# A helical minibinder on an Asgard 4VR domain protein

The starting design was a 79-residue minibinder of three helices, set against a 4-vinyl reductase (4VR) domain-containing protein from the Asgard group. All structures and changes in binding described here were computed, not measured.

Target sequence: MGVKGKIAWNFMTDKVSEVLFQATYRELMNLLMSTSENVDEINRKMKDIGFRVGETLLMDYADRIRAHAGQFHEFANTLQLAYKVNSGQQFTDIQISEDRKTIKFTDADCPICAGVHITDMPGLQYCVIVSGVFDAVMKLRGFQAESFQESCRALGDENCTWTLALR

Starting binder sequence: MSAKEVVEEIISKMREGSEKVKNKDLSKEAIAELFDDLMKEIEDIPDQVTEDSGSQKALKEKAKLLALLFKYAKEALVK

A model of the two together, with the target as the first chain:
């Protein structure tokens, strides 16, 4: 197998893993929607899943995160890197509030909800798994902070947005 | 079996499970068994791709993420 064959295989492998995650997440959300009493329960369950996944994946980095001397708002770059490593793309925008207690992350082309259209569930946080992972990082570092999803393209919004705010 | 074929099988099993739950044909016990089977399959994907150790390592890292997703999804759905 020549160099072109290895490059083509690596590209196809990355695409296959992206499609697998998107399809898996979609079906998991369908299961939560079918088995949950209301939208708040769906949001809480998926966020909890993201939190526990985040805690487990971060175990190898726990001491480094705990020892990091950054202020809350300086973790925006750390979270951007984590998003890029796991999703293959960067947030379209990151805005830090004037009082430096809130970070807003925007993805105009979110890979998680690509192709999903849900019109009858106002308040659904379709991509809330991202907020779960954010909460896990914050807990590990010792910040009293919480994330939630404010907007989602799956619900017809222009962008997916997540906020992370100190309590 | 190629990585693509294994991935397509996993997606098909997820879709079939979702349809059964929507039609109330799948118990919580059966949902747990579905996720146990999926966790086993996803962890084996890197071993089924044999030609490139670099690609195999990258798939192994992604498979860990997805296996954790199935594990905690199972706990959320059956509790």
């Amino acid at each position: 197998m020549g160099v072109k064959g290895k490059i083509a295989w690596n590209f196809m492998t990355d695409k296959v893993s992206e499609v697998l995650f998107q399809a898996t997440y979609r079906e998991l959300m369908n299961l939560l929607m079918s088995t949950s009493e209301n939208v708040d329960e769906i949001n809480r369950k998926m966020k909890d899943i993201g939190f526990r996944v985040g805690e487990t994946l971060l175990m190898d980095y726990a001491d480094r995160i705990r020892a990091h001397a950054g202020q809350f708002h300086e973790f925006a770059n750390t979270l951007q890197l984590a998003y890029k490593v796991n999703s293959g793309q960067q947030f379209t925008d990151i805005q830090i509030s004037e009082d430096r207690k809130t970070i807003k992350f925007t993805d105009a082309d979110c890979p998680i909800c690509a192709g999903v259209h849900i019109t009858d569930m106002p308040g659904l946080q379709y991509c809330v798994i991202v907020s779960g992972v954010f909460d896990a990082v914050m807990k590990l570092r010792g910040f009293q902070a919480e994330s939630f999803q404010e907007s989602c393209r799956a619900l017809g919004d222009e962008n997916c947005t997540w906020t992370l705010a100190l309590r | 079996m190629s990585a693509k074929e294994v991935v397509e099988e996993i997606i098909s099993k997820m879709r079939e499970g979702s349809e059964k739950v929507k039609n109330k044909d799948l118990s919580k016990e059966a949902i747990a068994e579905l996720f146990d089977d999926l966790m086993k399959e996803i962890e084996d994907i890197p071993d089924q791709v044999t030609e490139d150790s670099g690609s195999q390592k990258a798939l192994k890292e992604k498979a860990k993420l997805l296996a954790l997703l199935f594990k905690y999804a199972k706990e959320a759905l059956v509790k």

Binder helices 1 and 3 made most of the interface. Along helix 1, V7, I11 and M14 lay against the target helix running from V16 to T35, while R15 and S18 made polar contacts with target E27. Helix 3 reached from the target's W9 and N10, past its L20, F21 and L28, to a second helix bearing I49, R52 and T56. Each step altered the best design so far, called the parent.

## Helix 3 along the target's helical face

The first step, F70K, replaced a binder phenylalanine that rested on target T24. Judged against the parent, it conferred greatly diminished predicted binding. The lysine found no lasting partner, and the salt bridge from binder R15 to target E27 disappeared. A flexible, charged chain was probably a poor substitute for a ring in this largely nonpolar setting.

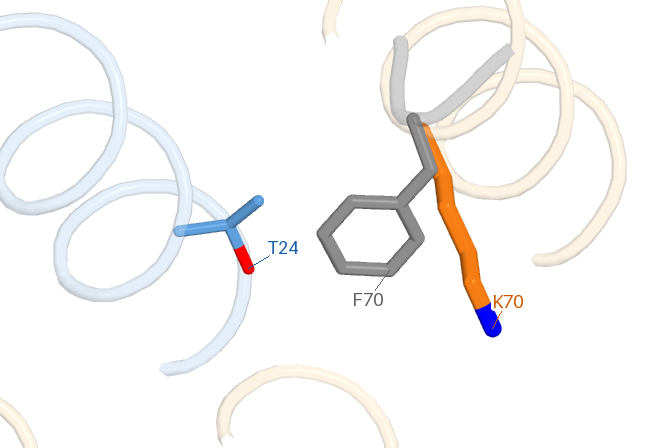
F70K beside target T24, with the old side chain gray, the new one orange and target residues blue. Each close-up shows one of several predicted models, with close polar atoms joined by dashes; the discussion ignores those that don't recur across predictions.

One turn earlier in the binder helix, L66F replaced a leucine lying against target L20 and F21. There was reason to expect that it made binding stronger. The phenylalanine kept both partners, and binder M14 gained contact with target T24. The broader ring plausibly covered this hydrophobic patch more fully. L66F was carried forward.

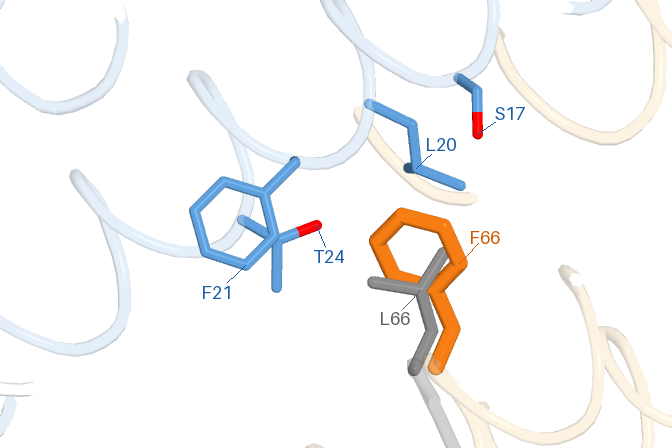
L66F with target S17, L20, F21 and T24.

L59E put an acid near the beginning of helix 3, where the leucine had touched target T13. It was predicted to be neutral for binding, and the parent was retained. The glutamate only grazed target N10 and T13, suggesting that the leucine's contact had contributed little.

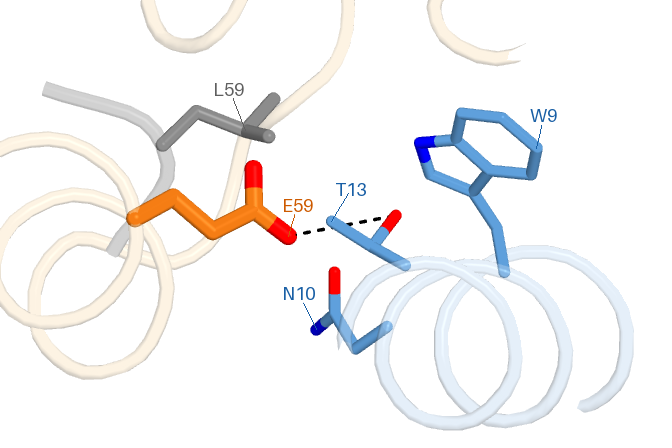
L59E with target W9, N10 and T13.

F70I exchanged the binder's ring on target T24 for a branched aliphatic side chain. The replacement severely compromised predicted affinity and was dropped. Like lysine, isoleucine made no steady contact with the target. Hydrophobicity alone evidently did not suffice, and the reach and flat shape of phenylalanine probably mattered.

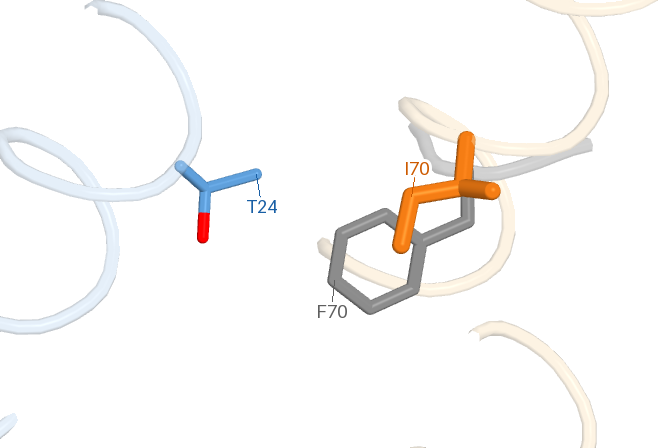
F70I with target T24.

## The region around target E27 to S34

In helix 1, S18D replaced a serine that hydrogen-bonded to target E27 and touched L31. Relative to the parent, it conferred much weaker modelled binding and was discarded. The aspartate formed a hydrogen bond to target N30 and a backbone hydrogen bond with E27, but it also brought its negative charge close to that glutamate. Repulsion, together with the lost L31 contact, probably outweighed the new bonds.

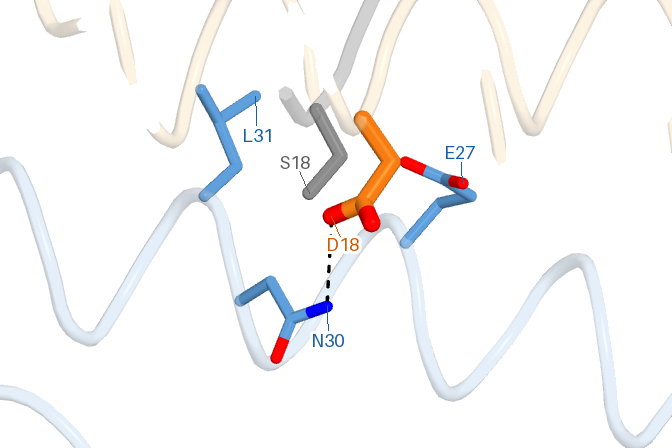
S18D with target E27, N30 and L31.

The next step combined E51R, at a binder loop residue with no regular target contact, and A73L, at a helix 3 alanine facing target L28. There was reason to expect far weaker binding, and neither was kept. The arginine stayed clear of the target. The leucine reached target L28, L32 and I49, but binder M14 and F35 lost L28, and A76 lost I49. The larger side chain may have crowded out its neighbors, although the charge reversal at position 51 could also have contributed.

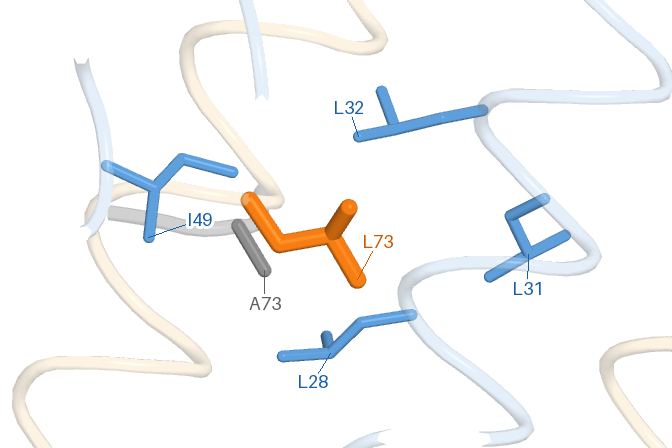
A73L with target L28, L31, L32 and I49.

K22N changed a binder lysine that only brushed target S34. It was predicted to be highly unfavorable for binding and was set aside. The binder could no longer be placed on the target with confidence, and the lysine's faint contact did not explain so large an effect.

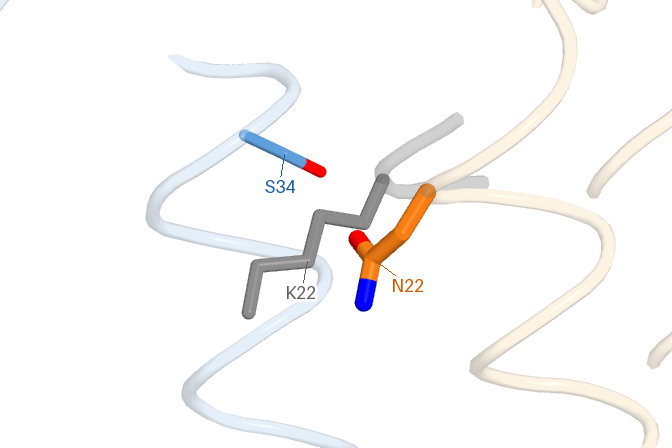
K22N with target S34.

## The middle of helix 3

L65H and F66M changed adjacent binder residues. The leucine had lightly touched target V53, L57 and N86, and the phenylalanine had covered L20 and F21. The pair compromised predicted affinity, so the parent stood. Histidine settled on target L57 and methionine touched L20, F21 and T24, while binder V7 lost L20 and M14 lost E27 and L28. Giving up the ring was a plausible cause, though the two replacements were not separated.

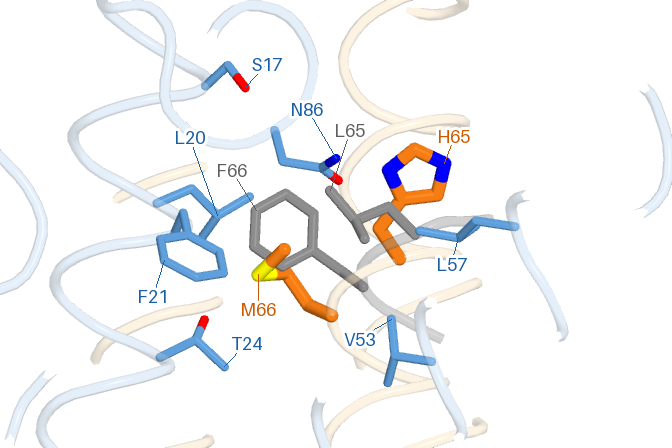
F66M and L65H with target S17, L20, F21, T24, V53, L57 and N86.

K62S and L65Q replaced two loosely engaged binder residues, the lysine skimming target D14 and S17 and the leucine skimming V53, L57 and N86. Judged against the parent, they conferred improved predicted binding. The serine hydrogen-bonded to target S17, and the glutamine lay against L57. Trading glancing contacts for better defined ones may have helped, but neither replacement could be credited alone. Both were carried forward.

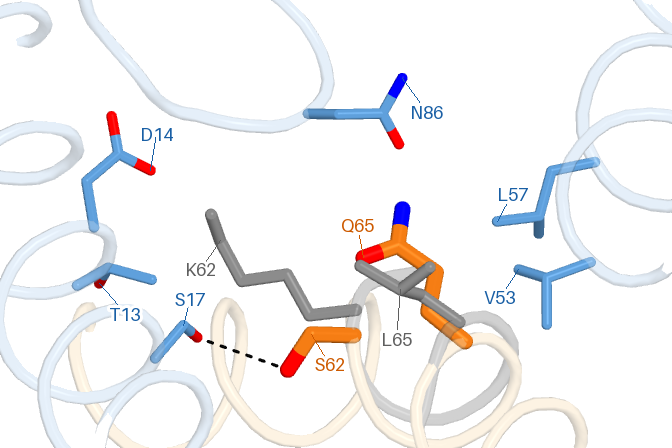
L65Q and K62S with target T13, D14, S17, V53, L57 and N86.

## Helices 1 and 3 along the target's T13 to T35 stretch

M14R replaced a binder methionine resting on target T24 and E27, and S55T a serine in marginal contact with T13. There was reason to expect that together they made binding much weaker, and both were dropped. No reliable placement of the binder emerged. Arginine might have been hard to accommodate in the methionine's packed site despite the nearby glutamate, but no contacts were available to support that inference or to clear the threonine.

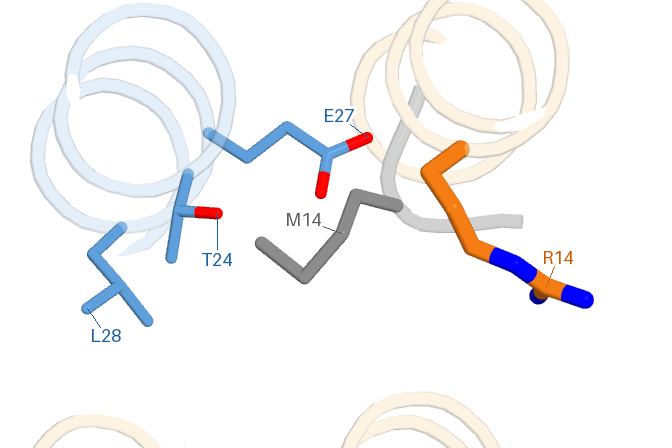
M14R with target T24, E27 and L28.

A58Q and L77I lay toward opposite ends of helix 3, where the alanine had touched target T13 and the leucine L31 and L32. The combination was computed to be strongly unfavorable for binding and was not retained. Glutamine kept the T13 contact. Isoleucine held target L32 and gained T35 but let go of L31, and binder M14 lost E27. Branching close to the backbone may have spoiled the fit at position 77, although the glutamine's share was unknown.

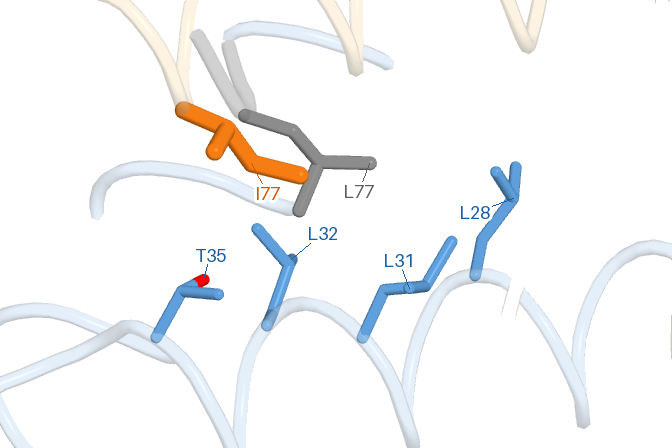
L77I with target L28, L31, L32 and T35.

K22D and F70Y changed the binder lysine at the edge of target S34 and the phenylalanine on T24. They sharply compromised predicted affinity, leaving the parent in place. The aspartate still only grazed S34. Tyrosine touched target T24 and L28, but binder I11, Q65 and A76 lost L20, L57 and I49, respectively. The added hydroxyl may have disturbed the packing. However, both positions had already proved sensitive when changed singly, so either could have been responsible.

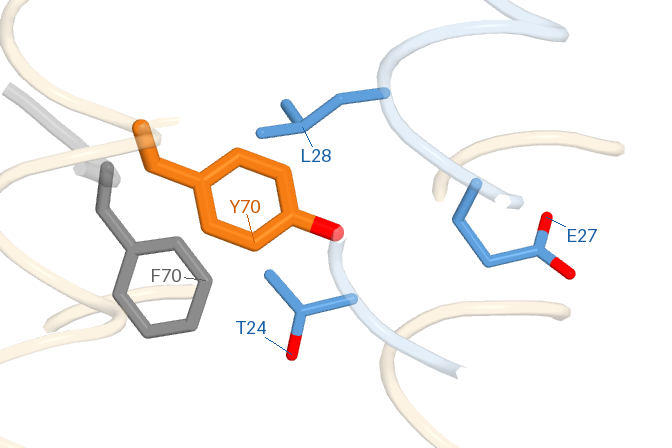
F70Y with target T24, E27 and L28.

## Toward the target's N-terminal end

L59G removed a binder side chain that by now just brushed target S17, while F66I replaced the ring on L20 and F21. Compared with the parent, they conferred diminished modelled binding and were discarded. Glycine made no lasting contact. Isoleucine touched target L20, F21 and T24, while binder I11 lost L20. The result fitted a preference for phenylalanine over aliphatic residues at position 66, though glycine could also have destabilized the helix.

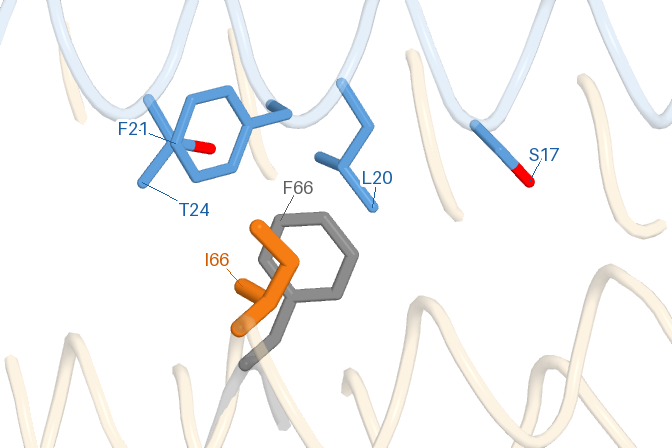
F66I with target S17, L20, F21 and T24.

E8S changed a helix 1 glutamate with no steady target partner, and Q65S shortened the binder glutamine lying on target L57. There was reason to expect that the pair made binding stronger. S8 remained out of contact, whereas S65 hydrogen-bonded to the backbone of target A8 and touched F11 and L57. Binder S55 gained a hydrogen bond to target D14, and S62 lost its bond to S17. The small serine may have let the target's loop settle closer, though a contribution from E8S could not be excluded. Both were carried forward.

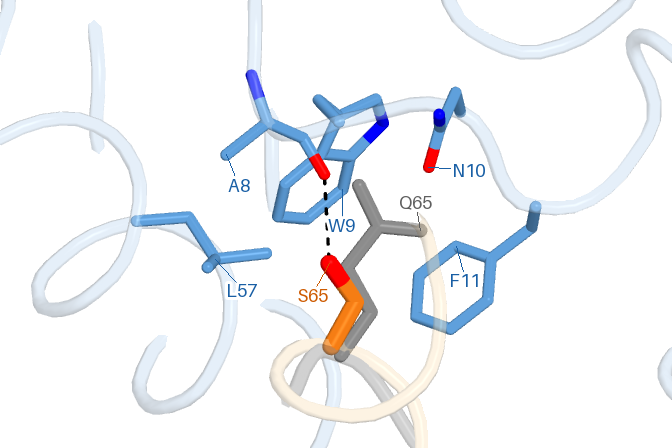
Q65S with target A8, W9, N10, F11 and L57.

V7L enlarged a binder valine that sat against target V16 and L20. It was predicted to be unfavorable for binding and was dropped. The leucine kept only L20, and the hydrogen bond from binder S55 to target D14 vanished. The compact valine apparently fitted this site better.

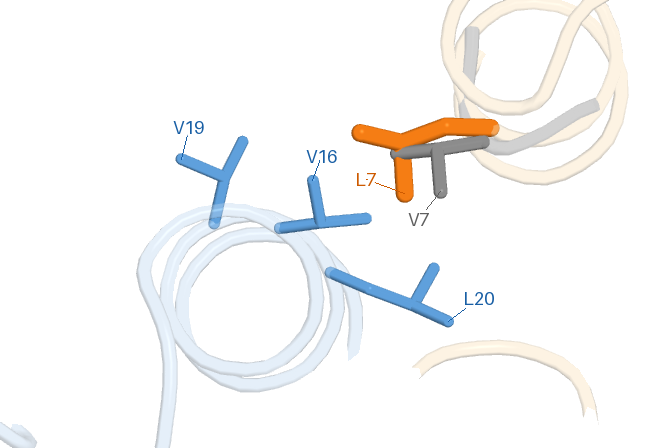
V7L with target V16, V19 and L20.

S65L restored the binder's original leucine in place of the serine that bonded to the backbone of target A8 and touched F11 and L57. The replacement compromised predicted affinity, and the serine stayed. Leucine contacted target W9, N10, F11 and L57 but could not form the hydrogen bond. In this parent, one well-placed hydroxyl seemed to be worth more than broader nonpolar contact.

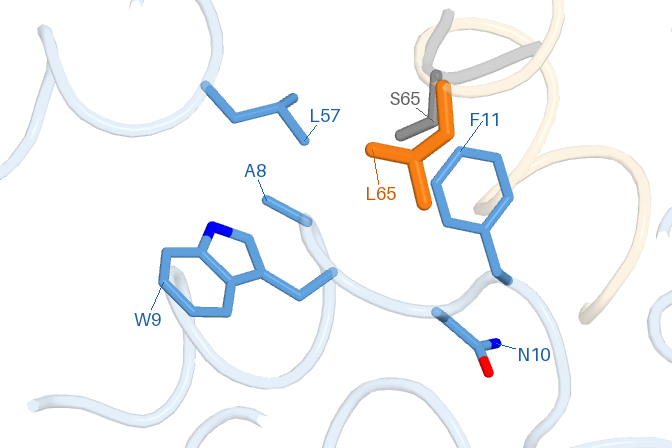
S65L with target A8, W9, N10, F11 and L57.

## The interface as a whole

The best design overall carried E8S, K62S, L65S and L66F relative to the start. Its predicted binding was far better than that of the starting design, and its interface was modelled with confidence.

Final binder sequence: MSAKEVVSEIISKMREGSEKVKNKDLSKEAIAELFDDLMKEIEDIPDQVTEDSGSQKALKESAKSFALLFKYAKEALVK

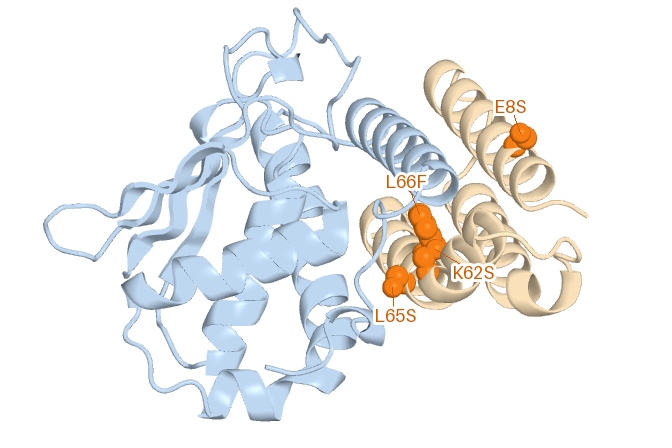
The final complex, with the target pale blue, the binder pale orange and side chains that differ from the start as orange spheres.

The predictions favored a closely fitted hydrophobic core on target F11, L20, F21, T24, L28, L31 and L32. Phenylalanine was the preferred residue at binder positions 66 and 70, and the compact valine was preferred at position 7. Binder M14, A73 and L77 also belonged to this core and appeared worth keeping, though they were changed only in paired steps.

Around the core, the predictions favored small polar residues, with binder S18 bonding to target E27 and S65 to the backbone of A8. Binder R15 and E75 formed salt bridges with target E27 and R52, and Y72 hydrogen-bonded to T56, but these were never varied. Position 59 tolerated glutamate, whereas K22 seemed best left alone despite its minimal contact. The models argued against an acid beside target E27, against lysine or isoleucine at binder position 70, and against extra bulk at positions 7 and 65 and perhaps 73.